# Side-chain swaps in a nanobody against ferrous iron transport protein A

The target was ferrous iron transport protein A from Bacillota: MTDLFSLTRLEPGYSARISGLNACGEMRRRLQDIGFIPGTAVTCLQRSPLGDPTAYRIRGTVIALRREDAKNILLAKEASHEK

Starting nanobody, numbered sequentially rather than by an antibody scheme: ELQLVESGGGLVQAGGSLTVSCAASGRGFSKYSLGWSRQAPGKERELVAGIFDDGSLKYADSVKGRFTISRDNAKNTLYLQMNSLKPEDTAMYYCAAVLSETSGGLAIKFTTYWGQGTQVTVSG

In silico complex, binder last:
Amino acid sequence: MTDLFSLTRLEPGYSARISGLNACGEMRRRLQDIGFIPGTAVTCLQRSPLGDPTAYRIRGTVIALRREDAKNILLAKEASHEK
Amino acid sequence: ELQLVESGGGLVQAGGSLTVSCAASGRGFSKYSLGWSRQAPGKERELVAGIFDDGSLKYADSVKGRFTISRDNAKNTLYLQMNSLKPEDTAMYYCAAVLSETSGGLAIKFTTYWGQGTQVTVSG
Repeated sequence: MTDLFSLTRLEPGYSARISGLNACGEMRRRLQDIGFIPGTAVTCLQRSPLGDPTAYRIRGTVIALRREDAKNILLAKEASHEK
Repeated sequence: ELQLVESGGGLVQAGGSLTVSCAASGRGFSKYSLGWSRQAPGKERELVAGIFDDGSLKYADSVKGRFTISRDNAKNTLYLQMNSLKPEDTAMYYCAAVLSETSGGLAIKFTTYWGQGTQVTVSG
């Protein structure tokens, strides 16, 4: 029950590594192409003023994701603080 | 590009009610996610309520049950109905509009527009 966190739990200023994806089909492929693959580091940069979408840095690129997409990106249990 | 103008702020007694409005001019109002943020003296701006482009709603815990956000796409207007007002609700209230750019079904970028704010002061 308390094994994996989704990307939605990563707060601004924090980093974590990707553990996997719950997405399938074209969405899974697109997320993988962007860099959401196991072992890749991701940093949460900022949230929209409305709390959604949220901007992340992955492989040197900044991308925004809505909560509905970010919830399908899984993080390794160990997260690290990055500034 | 969207321009936002708030109105309806003023002085109200604790326990009272007030409605603030945000009139938008520009194209594509219905495509925006909209919200209200507030900033009290000496504090950072905080989200009060949001209504997203998919119709879903969000409220800060401090205002749940007391505040209601709504939008009228025909009038290009966002509203915030504030009931059971408390002195800690005193703040400058800002309207925000967020347009998300999508590619391949993903939101990949967002752009934010802000109004200039309307002051709400709750005495008592």

All structures and effects on binding here were computed, not measured.

## CDR3 and its neighbours

Round 1 swapped binder glycine 105 to aspartate and phenylalanine 110 to aspartate. The predicted effect on affinity was detrimental. Gly105 had only grazed target Met27 and Asp69, while Phe110 had rested against target Ser48, Pro53 and Ala64. The variant could not be placed reliably and was dropped. Burying a charge where the ring had been, or putting one acid near another, could explain the loss.

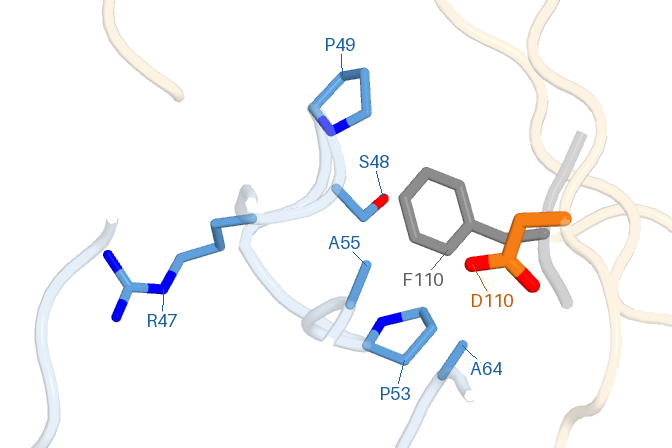
Phenylalanine 110 to aspartate near target Ser48, Pro53 and Ala64, with the old side chain gray, the new one orange and target residues blue. Dashes in these pictures mark polar contacts in a single prediction; some don't hold up in repeat predictions, and the text doesn't count them.

Round 2 took binder valine 98 to serine and serine 100 to tyrosine; the nanobody was predicted to bind far less readily. Val98 had leaned on target Pro49 and Leu50, and Ser100 had skimmed target Pro53 and Arg66. No trustworthy complex emerged, perhaps because serine gave up nonpolar contact or tyrosine lacked room. The starting sequence remained the working design.

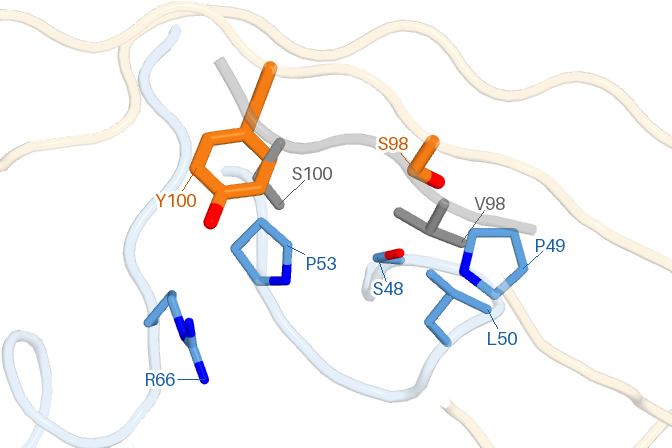
Valine 98 to serine and serine 100 to tyrosine, with target Pro49, Leu50, Pro53 and Arg66.

Round 3 changed binder serine 100 to threonine and phenylalanine 110 to tyrosine. The modelled hold on the target was tighter. Threonine, with its extra methyl, settled against target Arg66. Tyr110 kept the ring's contacts with target Ser48, Pro53 and Ala64 and added a hydrogen bond to that serine's backbone. Either small addition could have helped, and both entered the working design.

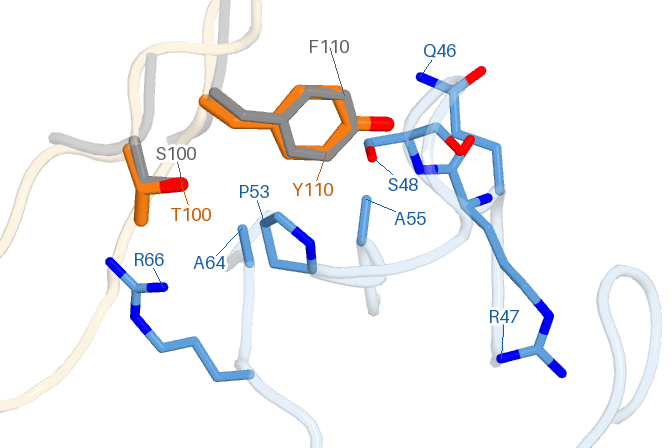
Serine 100 to threonine and phenylalanine 110 to tyrosine, with target Ser48, Pro53, Ala64 and Arg66.

Round 4 swapped binder glycine 105 to leucine, which I'd call neutral for predicted binding. Like glycine, leucine hardly reached target Met27 and Asp69, so the added bulk apparently found nothing useful to cover. Glycine stayed.

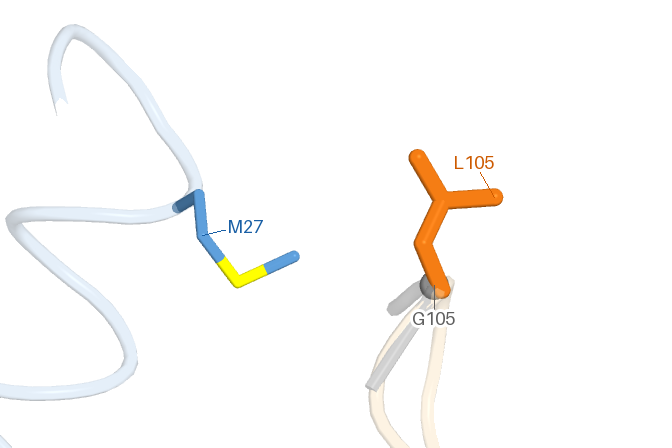
Glycine 105 to leucine beside target Met27.

Round 5 swapped binder glycine 35 to leucine in CDR1 and serine 103 to tryptophan in CDR3. The computed effect on affinity was beneficial. Leu35 lay against target Pro49 and Leu50, where glycine had only brushed the latter. Trp103 traded serine's hydrogen bonds to target Arg30 for close contact with that arginine and target Ile34.

Elsewhere, binder Lys58 gained a hydrogen bond to the backbone of target Leu50, while binder Val98 and Ile108 lost contact with target Leu50 and Ile63, respectively. Burying more nonpolar surface plausibly outweighed the losses, although neither swap could be credited alone. Both were kept.

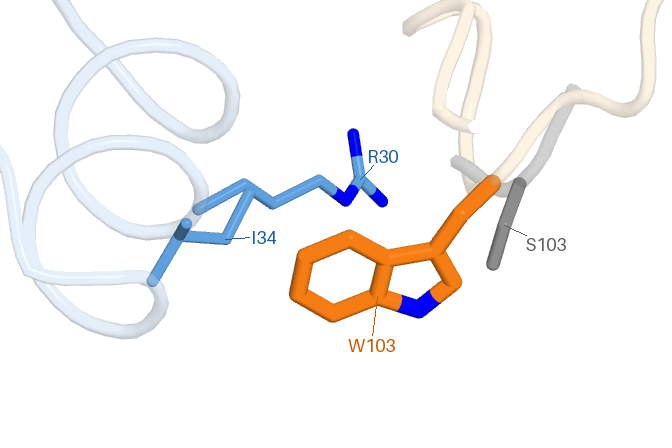
Serine 103 to tryptophan beside target Arg30 and Ile34.

## The target's Ala64 strand and nearby loops

Round 6 took binder isoleucine 108 to phenylalanine in CDR3; the nanobody was expected to bind about as before. The ring reached target Ile63, and the main-chain hydrogen bond with target Ala64 persisted. This position may have contributed mostly through its backbone, so the swap offered little and was not kept.

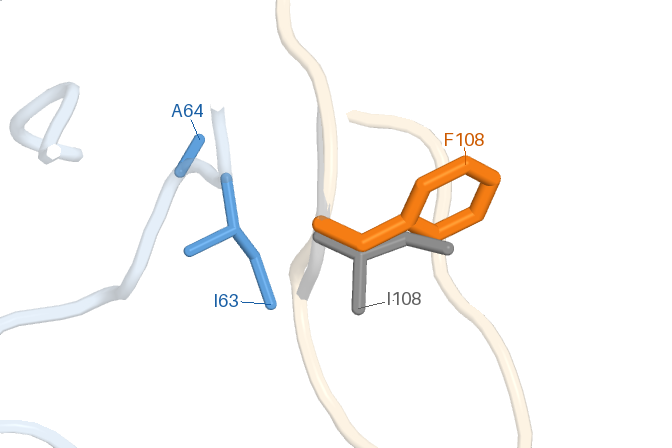
Isoleucine 108 to phenylalanine beside target Ile63 and Ala64.

Round 7 changed binder leucine 35 to aspartate and, in CDR2, aspartate 53 to serine. The predicted hold was far looser. Leu35 had covered target Pro49 and Leu50, and Asp53 had formed a salt bridge with target Arg66. The variant had no dependable binding geometry and was discarded. It probably suffered from facing a nonpolar patch with a charge, losing a charge pair, or both.

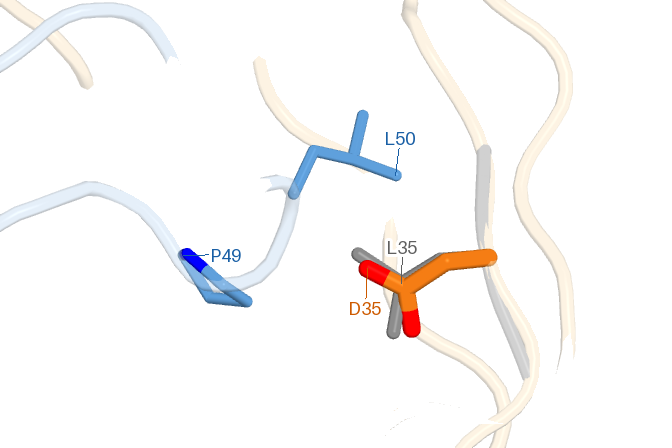
Leucine 35 to aspartate, overlaid on the earlier design's pose, with target Pro49 and Leu50.

Round 8 swapped binder aspartate 53 to glycine and alanine 107 to tyrosine, a pair I'd call a loser for predicted binding. Gly53 made no lasting target contact, while Tyr107 in CDR3 touched target Arg66 as alanine had. Binder Thr100 gained contact with target Pro53, and binder Leu106 lost target Leu65. I suspected the missing salt bridge most, though it was not isolated. Neither swap stayed.

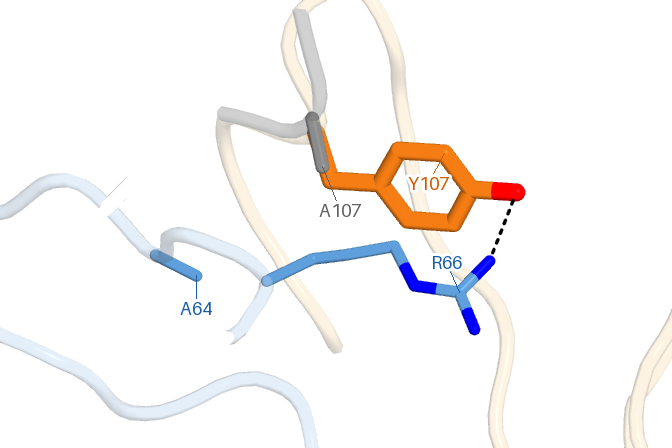
Alanine 107 to tyrosine beside target Ala64 and Arg66.

## Around target Pro49 and Leu50

Round 9 swapped binder serine 33 to glutamate in CDR1 and phenylalanine 52 to leucine in CDR2. Essentially no effect on affinity was predicted. Glu33 met target Leu50 more fully than serine had, Leu52 preserved the ring's contact with that residue, and binder Leu106 again lost target Leu65. The swaps may have been harmless or may have cancelled out, and the working design stood.

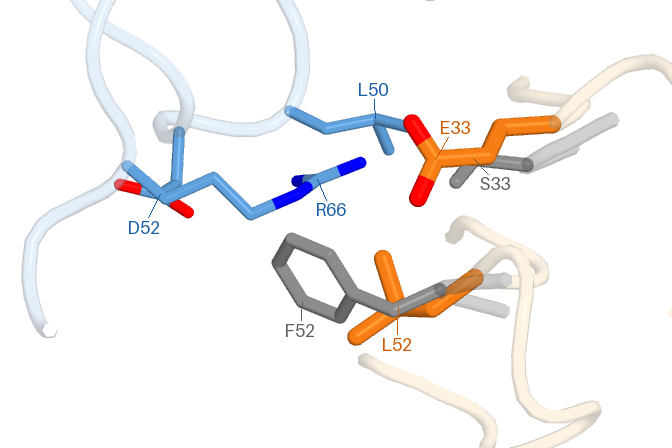
Serine 33 to glutamate and phenylalanine 52 to leucine, with target Leu50, Asp52 and Arg66.

Round 10 took binder phenylalanine 52 to leucine and threonine 112 to serine; the nanobody was predicted to bind less readily. Leu52 still met target Leu50, but Ser112 in CDR3 scarcely reached target Pro49, where threonine had rested. Binder Val98 gained contact with both target residues without rescuing the pair, which was dropped. Since Leu52 had been tolerated alongside Glu33, threonine's lost methyl seemed the likelier cause.

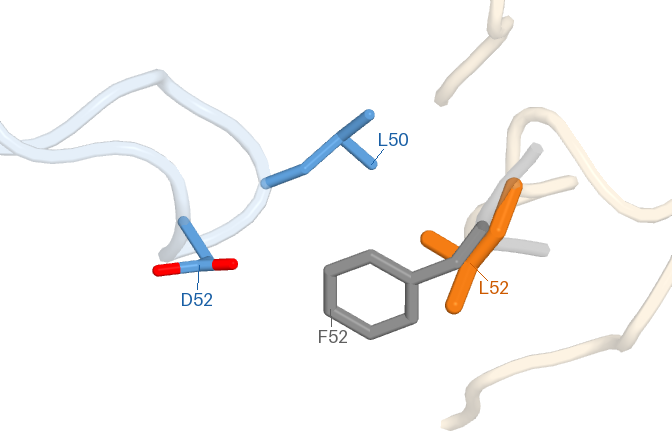
Phenylalanine 52 to leucine beside target Leu50 and Asp52.

## From target Pro53 and Arg66 to the Arg30 helix

Round 11 changed binder alanine 107 to valine. The computed hold was tighter. Valine retained contact with target Arg66 and also reached target Pro53, as did binder Thr100. This lone swap earned the credit, probably because a compact nonpolar branch filled spare room between those target residues. It joined the working design.

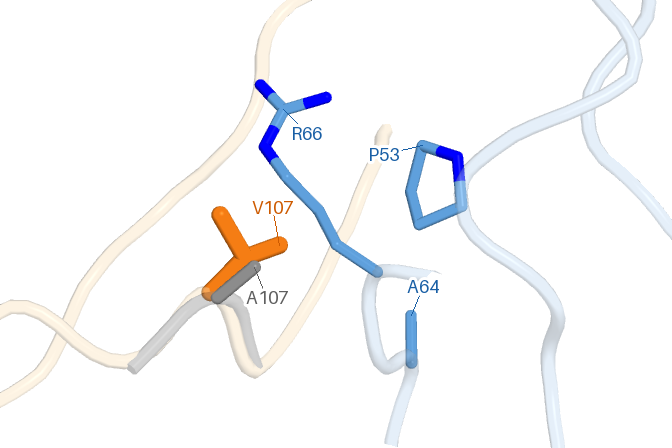
Alanine 107 to valine with target Pro53, Ala64 and Arg66.

Round 12 reverted binder leucine 35 to glycine and tyrosine 110 to phenylalanine, which I'd call a loser for modelled binding. Gly35 lost target Pro49 and only skimmed target Leu50. Phe110 added contacts with target Thr54 and Ala55 but lacked the hydrogen bonds tyrosine had by then made to the backbone of target Arg47 and Ser48. Binder Ala96 picked up target Pro49. The new contacts apparently could not replace the old ones, so Leu35 and Tyr110 stayed.

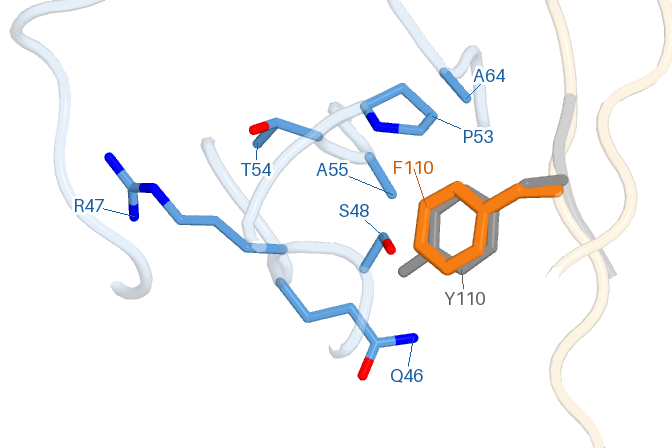
Tyrosine 110 to phenylalanine with target Arg47, Ser48, Pro53, Thr54, Ala55 and Ala64.

Round 13 swapped binder tryptophan 103 to leucine and valine 107 to threonine. The predicted effect on affinity was detrimental. Leu103 lost target Ile34 and hardly met target Arg30. Thr107 kept valine's contacts and added a hydrogen bond to target Arg66. Reduced coverage of the helix looked the simpler explanation, though partly burying a hydroxyl can also cost energy. Both swaps were rejected.

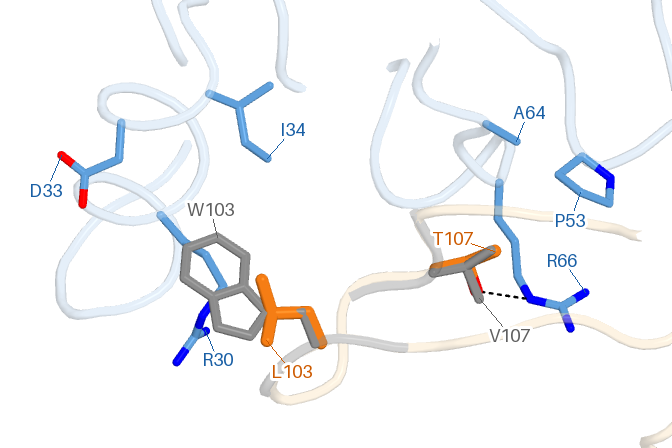
Tryptophan 103 to leucine and valine 107 to threonine, with target Arg30, Ile34, Pro53 and Arg66.

Round 14 took binder aspartate 53 to arginine and tyrosine 110 to threonine; the nanobody was expected to bind far less readily. With no reliable complex, only the old contacts offered clues. Arg53 put a like charge where aspartate had paired with target Arg66, and threonine was probably too short to span target Ser48, Pro53 and Ala64 as tyrosine had. Neither was kept.

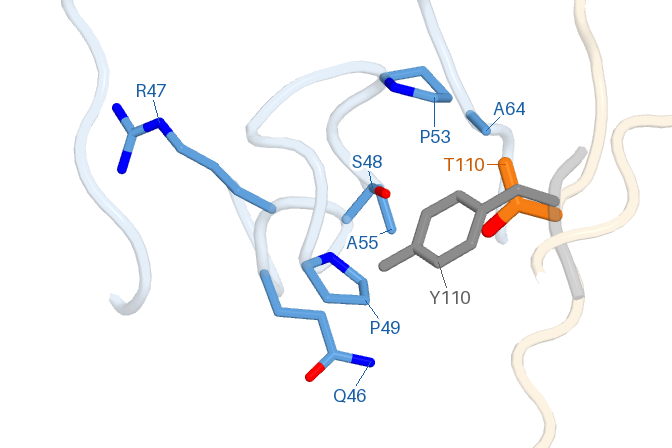
Tyrosine 110 to threonine with target Arg47, Ser48, Pro53 and Ala64.

Round 15 changed binder tryptophan 103 to tyrosine and lysine 109 to proline. The modelled hold was far looser. Trp103 had covered target Arg30 and Ile34, whereas Lys109 had merely grazed target Ala64. The variant's placement was uncertain, and it was dropped. Proline restricts the backbone and might have distorted CDR3 beside binder Ile108 and its hydrogen bond.

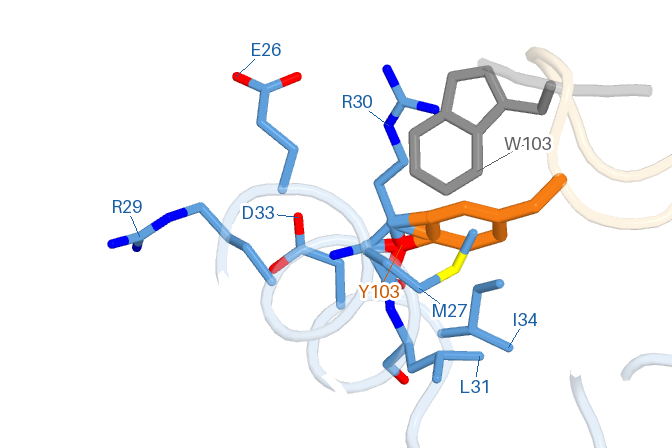
Tryptophan 103 to tyrosine with target Met27, Arg30, Leu31, Asp33 and Ile34.

Round 16 swapped binder tryptophan 103 to tyrosine alone, which I'd call neutral for predicted binding. Tyrosine still covered target Arg30 and Ile34 and added a hydrogen bond to target Asp33. Another aromatic ring thus seemed sufficient, pointing to proline as the trouble in round 15. The working design retained tryptophan.

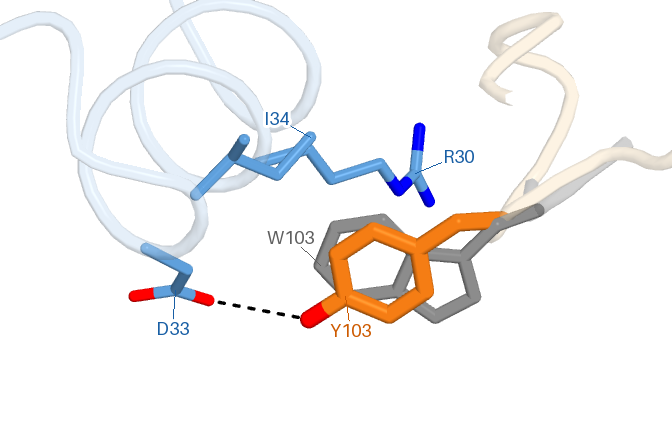
Tryptophan 103 to tyrosine beside target Arg30, Asp33 and Ile34.

Round 17 swapped binder serine 33 to phenylalanine and threonine 100 to serine. The computed effect on affinity was strongly detrimental. Ser33 had only brushed target Leu50, while Phe33 pressed against target Leu50, Pro53 and Arg66. Ser100 lost most of threonine's contact with that proline. These contacts did not readily explain so large a drop, and neither swap was kept.

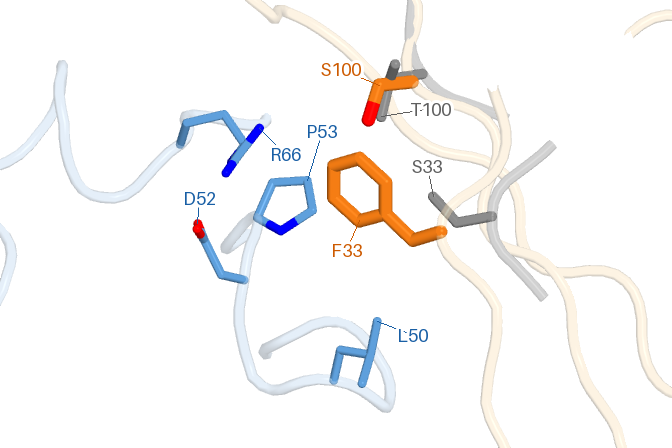
Serine 33 to phenylalanine and threonine 100 to serine, with target Leu50, Asp52, Pro53 and Arg66.

## The interface as a whole

The best design came from round 11 and was predicted to bind far better than the start. It carried glycine 35 to leucine, serine 100 to threonine, serine 103 to tryptophan, alanine 107 to valine and phenylalanine 110 to tyrosine.

Its sequence was: ELQLVESGGGLVQAGGSLTVSCAASGRGFSKYSLLWSRQAPGKERELVAGIFDDGSLKYADSVKGRFTISRDNAKNTLYLQMNSLKPEDTAMYYCAAVLTETWGGLVIKYTTYWGQGTQVTVSG

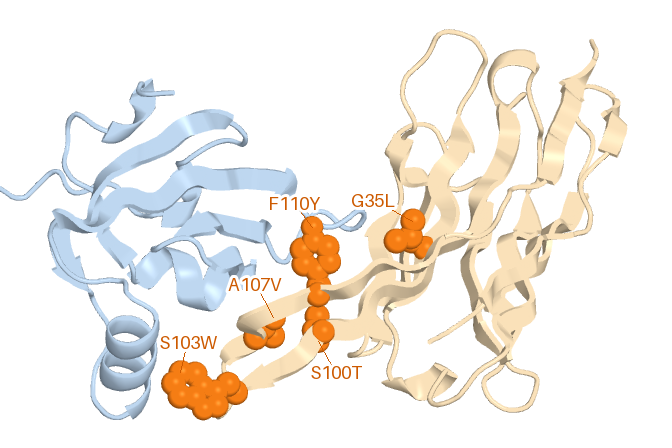
The final complex, with the target pale blue, the binder pale orange and side chains that differ from the start as orange spheres.

The predictions favored nonpolar cover for target Pro49 and Leu50, supplied by binder Leu35, Leu47, Phe52, Thr112 and Trp114. Around target Pro53 and Arg66, they favored compact, branched binder residues, Thr100 and Val107, with Asp53 providing the opposite charge to the arginine.

They also favored two aromatic anchors on the binder: tryptophan or tyrosine at 103 against target Arg30 and Ile34, and Tyr110 hydrogen-bonded to the target backbone. Binder Ile108 paired its backbone with target Ala64, and binder Leu106, never varied, sat among target Met27, Leu31, Leu65 and Asp69.

Extra bulk at binder positions 105 and 108 brought no predicted gain. The warnings all came from paired swaps, so they were less certain. On the binder, the predictions favored avoiding charge at 35, loss of the acid at 53, small or polar replacements for the ring at 110, serine at 98, 100 or 112, large rings at 33, 100 or 107, and proline at 109.